# Side-chain swaps in a minibinder against a CGNR zinc finger protein

The target is a CGNR zinc finger domain-containing protein from Actinomycetes. The site combines helices, a short strand and several loops, where exposed hydrophobic side chains lie among polar and charged ones.

Target sequence: MSTTAMTAAVPADEQLLLNLLNTTPVIDGRELDELGDLASARRWLAANGLEKSESEWRGLLELRPILQAIVRGEQSPRALAPFLEGVGYSPRATPEGLDWALHAPEGRITAAKAVLAWDALRISSPGRLRACANTECQLFLIDRSKPNSAKWCSMAVCGNRMKARRHYHRAGETAEA

The starting binder has 67 residues in three helices and meets the site mainly through helix 2 and the loop before it.

Starting sequence: SDDYEELLRLLHEALTENPPPLSPMFSYIRAYIRFKVPDPERRAEYQALLEEAIALASELYEEARRQ

A model of the two together, with the target as the first chain:
């Protein structure tokens, strides 16, 4: 079985997928949103080498919470169906073989790329994409390590927070009078 | 400042993770700069540092993938 050629044809899309999932970070208990307004979203799209259109931004706003929920195991991948309507590939002959150009309706190109990257990653690296184990953190990670057991987006940020929280979580002791 | 040293520490961690461009720390640092650094001139300086770090990480990742 050779799924390597399909996944290798879209190598930058794992970075896009992870960057999209991580657009709702938490700083000092406050959830922020890199896609929360058009100006912020345009900066994010530019940083990812993507079209800076308002329709692409709105497509990502629709997709993002669904994809985050799917990775958390809270929603079925069937919820991705609307983002696949009208999506396809057109082959083009080149001197080296065939190229495949992705098509999608207006506002759906980036969303389609993220959905396809998620599926390719699910097949090629099962179980390695996950949410940070700190339930107050909104970040996701791809664990490339041999043990495949990383729980935190970062030890410095979330690993230490969880150690501090366990210190504060003394059993809810109640002195009975 | 304490903000600058914390930024450098976070960038160092992000650049030493394997593979570097897939670090969730870049998203965390972007949010940190935007919401924890009050001075607009410092925010612009730190955002430029972050973008340079991301560009470097991306170049290293692409070179590694070609091997």
């Amino acid at each position: 079985m050779s799924t390597t050629a399909m996944t290798a044809a879209v190598p930058a899309d794992e970075q896009l997928l992870l960057n999209l999932l991580n657009t709702t970070p938490v700083i000092d208990g406050r959830e922020l949103d890199e896609l929360g307004d058009l100006a912020s979203a345009r900066r994010w799209l530019a940083a990812n080498g993507l079209e800076k259109s308002e329709s692409e931004w709105r497509g990502l706003l629709e997709l993002r919470p669904i994809l985050q929920a799917i990775v958390r195991g809270e929603q079925s991948p069937r919820a991705l169906a609307p983002f696949l309507e009208g999506v396809g590939y057109s082959p083009r002959a080149t001197p080296e073989g065939l190229d495949w150009a992705l098509h999608a309706p207006e506002g759906r190109i980036t969303a389609a790329k993220a959905v396809l990257a998620w599926d390719a990653l699910r097949i090629s690296s099962p179980g390695r994409l996950r949410a940070c184990a700190n339930t107050e953190c909104q970040l996701f990670l791809i664990d490339r390590s041999k043990p495949n057991s990383a729980k935190w987006c970062s030890m410095a940020v979330c690993g230490n927070r969880m150690k501090a929280r366990r210190h504060y979580h003394r059993a809810g002791e109640t002195a009975e009078a | 400042s304490d903000d600058y040293e914390e930024l450098l520490r976070l960038l160092h961690e992000a650049l030493t993770e394997n593979p570097p461009p897939l670090s969730p720390m870049f998203s965390y640092i972007r949010a940190y700069i935007r919401f924890k650094v009050p001075d607009p001139e410092r925010r612009a300086e730190y955002q430029a540092l972050l973008e340079e770090a991301i560009a470097l990480a991306s170049e290293l990742y692409e070179e590694a993938r070609r091997q």

All structures here are modelled, so every effect on binding is a prediction rather than a measurement. Each variant is built on and compared with the incumbent, the best design so far. Swaps always refer to the binder.

## p.Asn18Asp

This loop swap is predicted to be harmless, with no clear gain. Asparagine and aspartate both only graze target Arg144, so the added negative charge apparently sits too far away to pair with it. The starting design remains the incumbent.

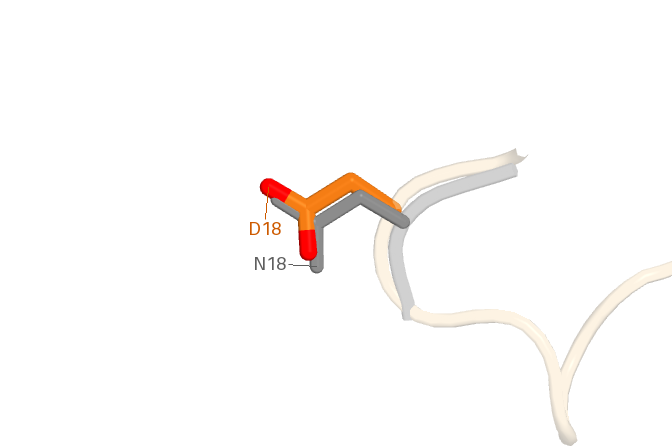
Close-up of p.Asn18Asp, with the old side chain gray and the new one orange; target residues, blue in these views, are too distant to be drawn here. Each close-up shows one of several predicted models, with close polar atoms joined by dashes; only those that persist from model to model count as bonds in the text.

## p.Met25Tyr and p.Tyr28Ile

With these helix 2 swaps, the modelled interface deteriorates sharply. In the incumbent, Met25 rests on target Ser154 and Val157, and Tyr28 on target Ile27, Leu139 and Val157. The variant cannot be placed reliably, so its contacts are unknown. A rigid ring at 25 or a shorter side chain at 28 could each spoil the fit. Both are dropped.

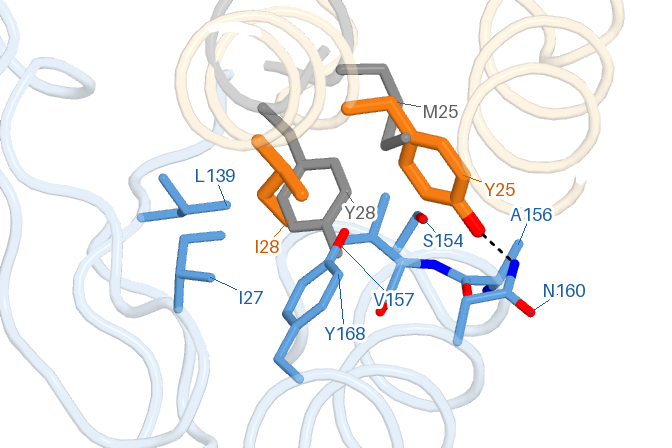
Positions of p.Met25Tyr and p.Tyr28Ile, with target Ile27, Leu139, Ser154 and Val157.

## p.Leu22Phe and p.Arg30His

Together these swaps are computed to be roughly neutral. In the loop, Leu22 touches target Glu14, Gln15 and Leu18; phenylalanine keeps Gln15 but trades the others for Pro11 and Arg144. In helix 2, His30 replaces a salt bridge to target Glu34 with a hydrogen bond, and the binder's Ala31 backbone also bonds to that glutamate. Gains and losses may cancel, and neither swap is kept.

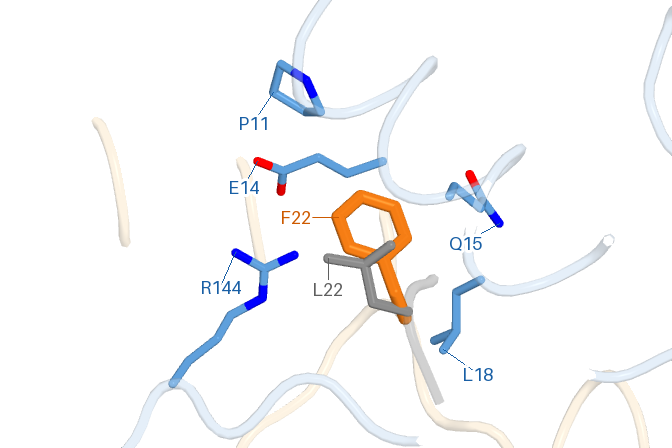
The p.Leu22Phe swap beside target Pro11, Glu14, Gln15, Leu18 and Arg144.

## p.Pro20Asp

This swap is expected to enhance affinity. The loop proline has no lasting contact with the target, whereas Asp20 forms a salt bridge with target Arg144. Elsewhere, binder Leu22 gains contact with that arginine and Pro24 with target Phe140. Binder Glu13 exchanges its hydrogen bond to target Ser154 for packing on Ala156, and Arg30 loses its salt bridge. The new charge pair probably outweighs these losses, and the variant becomes the incumbent.

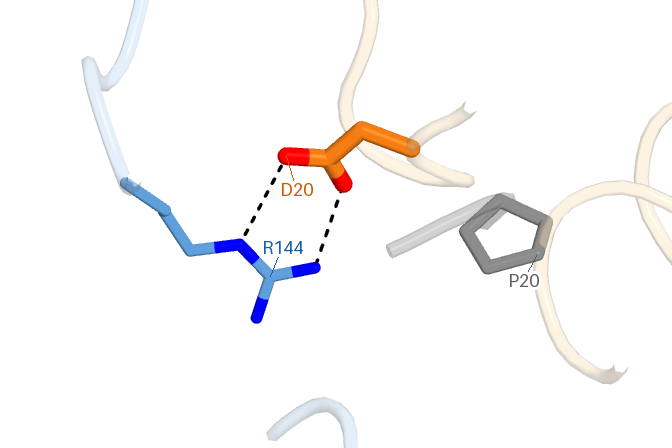
The p.Pro20Asp swap with target Arg144.

## p.Glu13Asp and p.Leu22Met

The modelled interface improves with this pair. In helix 1, the shorter Asp13 still lies against target Ala156. Met22 retains leucine's contacts with target Gln15, Leu18 and Arg144 and adds Glu14, perhaps because an unbranched chain follows this surface more easily. Binder Glu17 now engages target Ser154 and Met155, while Tyr28 leaves target Val157. Neither swap can be credited alone, and both are carried forward.

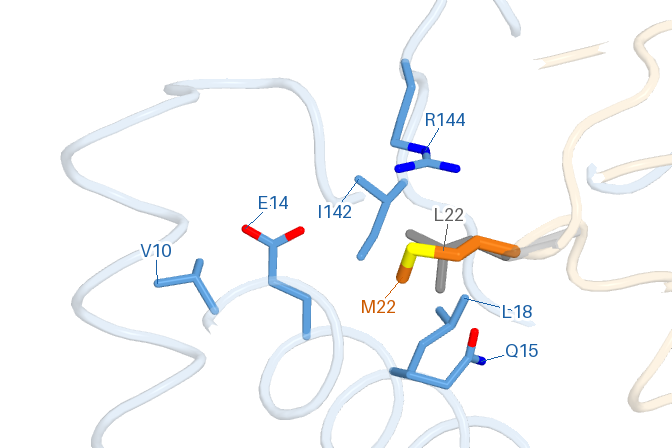
The p.Leu22Met swap among target Glu14, Gln15, Leu18 and Arg144.

## p.Phe26Leu

This helix 2 variant is predicted to bind much worse. Neither side chain makes steady contact with the target, so the effect seems indirect. Binder Met22 loses target Arg144 and Glu17 loosens from target Ser154 and Ala156, although helix 2 picks up other contacts. The ring may support the binder's own fold, and Phe26 stays.

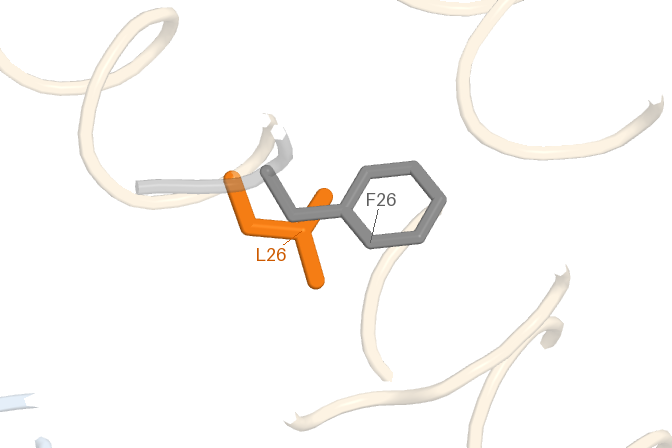
The p.Phe26Leu swap, with no target residue near enough to draw.

## p.Ser27Asn

Asparagine at this helix 2 position is computed to be favorable. Ser27 only brushes target Asn19, Asn22 and Glu34, while Asn27 hydrogen-bonds to both asparagines and packs against Asn22. Its longer reach, and an amide that can both donate and accept, plausibly suit these partners. This variant is the new incumbent.

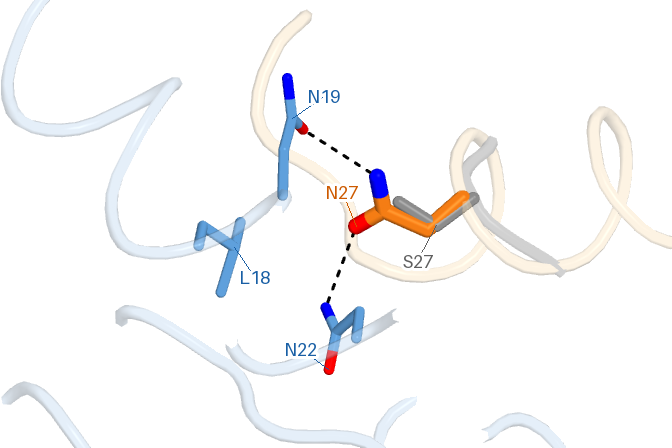
The p.Ser27Asn swap with target Leu18, Asn19 and Asn22.

## p.Glu17Arg and p.Pro24Ser

The combination is expected to reduce affinity. Glu17, in helix 1, hydrogen-bonds to target Ser154 and the backbone of Met155 and Ala156; arginine merely skims Met155. Pro24, in helix 2, nestles against target Phe140, Leu141 and Cys153; serine instead bonds to target Asn22 and the Phe140 backbone. These new bonds apparently fail to repay the combined losses, and both swaps are discarded.

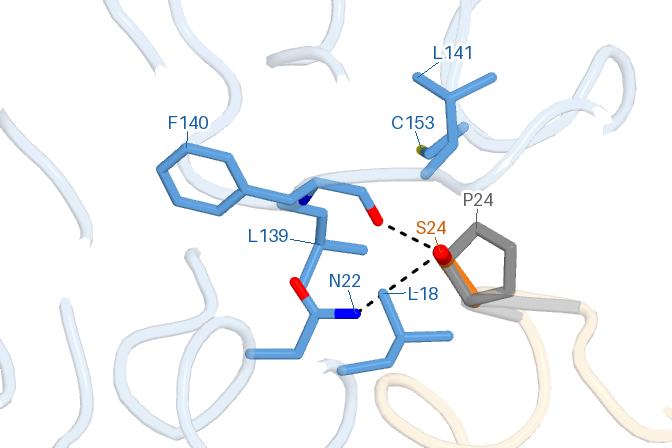
The p.Pro24Ser swap with target Asn22, Phe140, Leu141 and Cys153.

## p.Met22Arg

Arginine in this loop position is predicted to be very harmful. It forms a salt bridge with target Glu14 and keeps Gln15, but gives up methionine's packing on Leu18 and Arg144. It also brings positive charge close to target Arg144. Repulsion and lost hydrophobic contact likely cost more than the bridge returns, so Met22 stays.

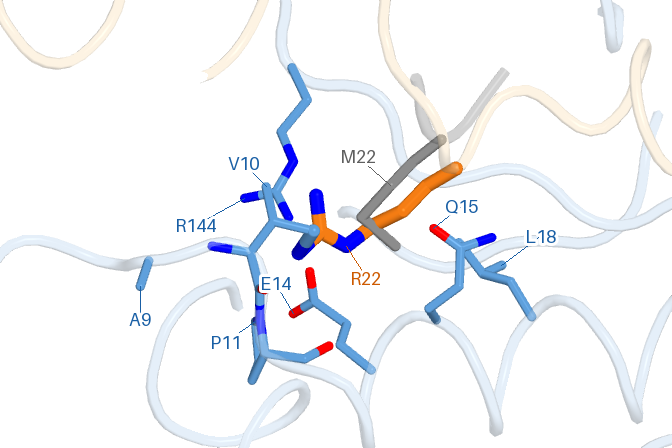
The p.Met22Arg swap near target Glu14, Gln15, Leu18 and Arg144.

## p.Glu17Gln

Predicted binding is essentially unchanged by this swap. Gln17 only grazes target Met155 and lacks glutamate's hydrogen bonds to target Ser154 and the adjoining backbone. Those bonds therefore seem to add little, perhaps because water competes for them. The incumbent stands.

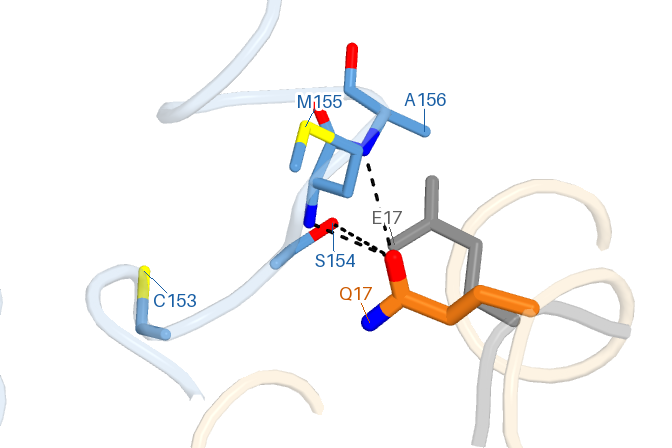
The p.Glu17Gln swap beside target Ser154, Met155 and Ala156.

## p.Asp13Tyr

Tyrosine here is computed to be neither favorable nor unfavorable. Aspartate touches target Ala156, and the ring extends that contact to Val157 without evident benefit. This helix 1 position appears tolerant of both size and charge. Asp13 is retained.

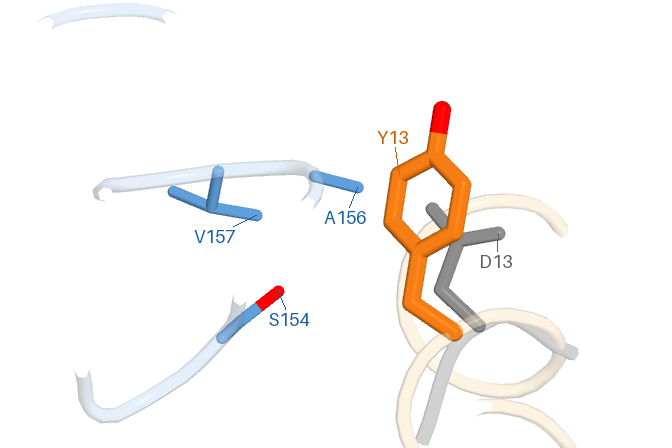
The p.Asp13Tyr swap with target Ser154, Ala156 and Val157.

## p.Lys36Ile

This helix 2 swap is expected to reduce affinity greatly. Lysine packs against target Ile27 while its amino group pairs with target Asp28. Isoleucine preserves only the packing, which points to the salt bridge as the important part. Lys36 stays.

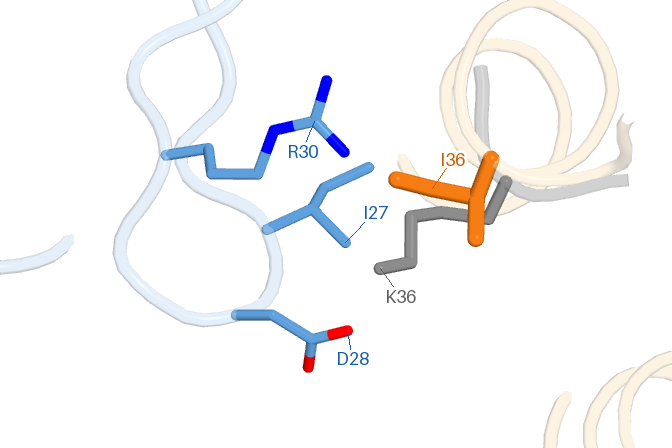
The p.Lys36Ile swap with target Ile27, Asp28 and Arg30.

## p.Glu17Met and p.Phe35Leu

A large deterioration of the modelled interface follows these swaps. Met17 keeps none of glutamate's contacts. In helix 2, Phe35 lies on target Leu32 and Glu34; leucine holds Leu32 but shifts toward target Ile27, which binder Lys36 no longer touches. Since glutamine at 17 loses the hydrogen bonds harmlessly, suspicion falls on position 35, though neither swap is isolated. Both are rejected.

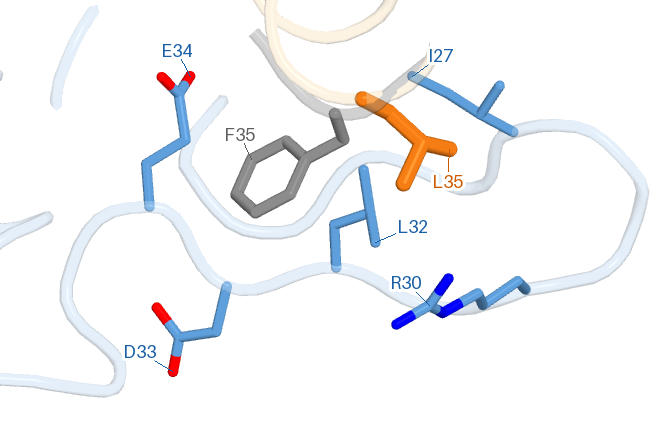
The p.Phe35Leu swap among target Ile27, Leu32 and Glu34.

## p.Asn27Lys and p.Tyr61Met

This variant is predicted to bind far worse, and the model finds no dependable placement for it. In the incumbent, Asn27 bonds to target Asn19 and Asn22, and Tyr61 in helix 3 leans on target Arg144. Lysine cannot mimic the amide, and methionine offers no aromatic face to the arginine. Either change could be responsible, and neither is kept.

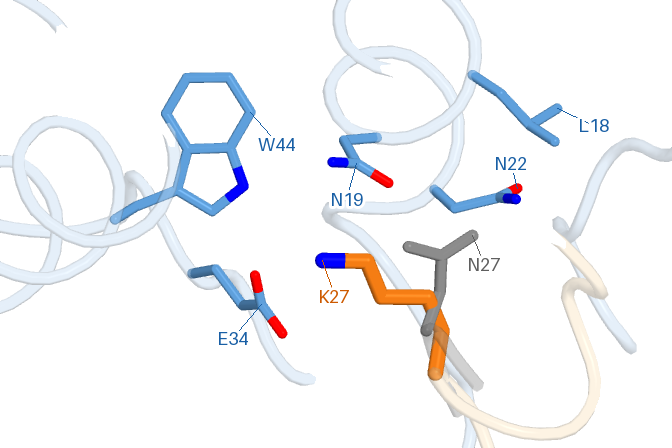
The p.Asn27Lys position with target Leu18, Asn19, Asn22 and Glu34.

## p.Leu10Trp and p.Tyr32Leu

The pair is computed to be strongly unfavorable. Leu10 in helix 1 hardly reaches target Val157, whereas tryptophan packs on both Ala156 and Val157. In helix 2, Leu32 touches target Ile27 as tyrosine does. Binder Ala31 gains target Pro25, and Pro24 loses target Phe140. These contacts do not explain so large a drop, and the incumbent is unchanged.

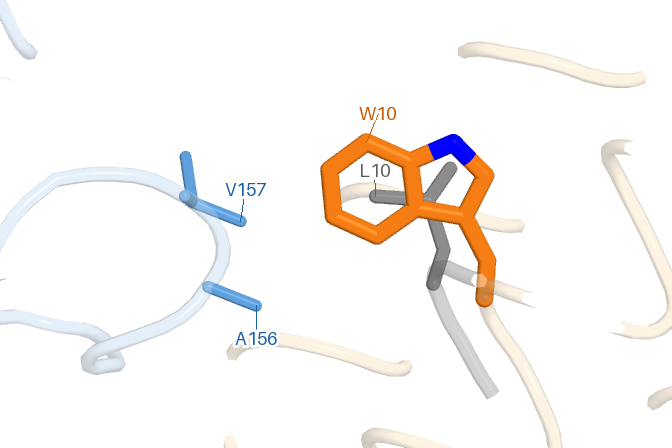
The p.Leu10Trp swap with target Ala156 and Val157.

## p.Leu10Gln

Glutamine at position 10 is predicted to be harmful. It exchanges a faint contact with target Val157 for an equally faint one with target Asn160, while binder Tyr28 and Ala31 gain packing. The interface offers no clear explanation; leucine may help hold the binder's helices together. It is retained.

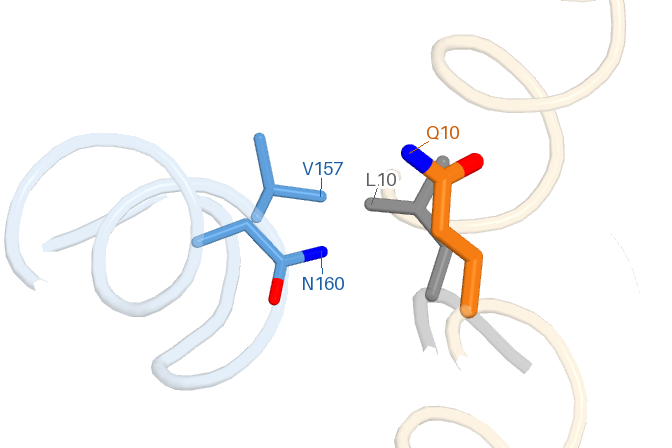
The p.Leu10Gln swap near target Val157 and Asn160.

## The resulting design

The best design carries p.Glu13Asp, p.Pro20Asp, p.Leu22Met and p.Ser27Asn. It is predicted to bind far better than the starting design, with a confidently modelled interface.

Final sequence: SDDYEELLRLLHDALTENPDPMSPMFNYIRAYIRFKVPDPERRAEYQALLEEAIALASELYEEARRQ

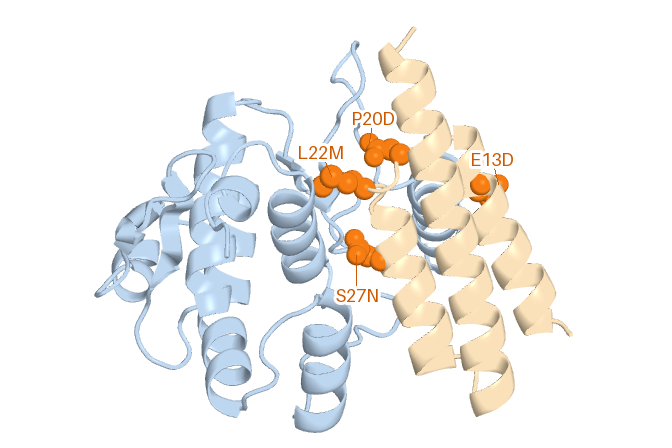
The whole final complex, with the target pale blue, the binder pale orange and the side chains that differ from the start as orange spheres.

## What this target wants from a binder

The predictions favor well-placed polar partners: aspartate at binder position 20 for target Arg144, asparagine at 27 for target Asn19 and Asn22, and lysine at 36 for target Asp28. Position 22 suits an uncharged, hydrophobic side chain lying between target Leu18 and Arg144, with methionine in the best design.

Helix 2 supplies most of the modelled packing. Pro24 meets target Phe140, Leu141 and Cys153; Met25 meets target Cys153, Ser154 and Val157; Tyr28 and Tyr32 meet target Ile27; and Phe35 meets target Leu32. From helix 3, Tyr61 adds a ring against target Arg144. These residues change only in paired swaps, so their individual worth is uncertain, but each such variant is predicted to bind worse.

The models argue against arginine at 22, removing the charge at 36, and replacing Phe26 or Leu10, which seem to matter despite little target contact. They tolerate tyrosine at 13, glutamine at 17 and aspartate at 18, where the swaps bring no clear predicted gain.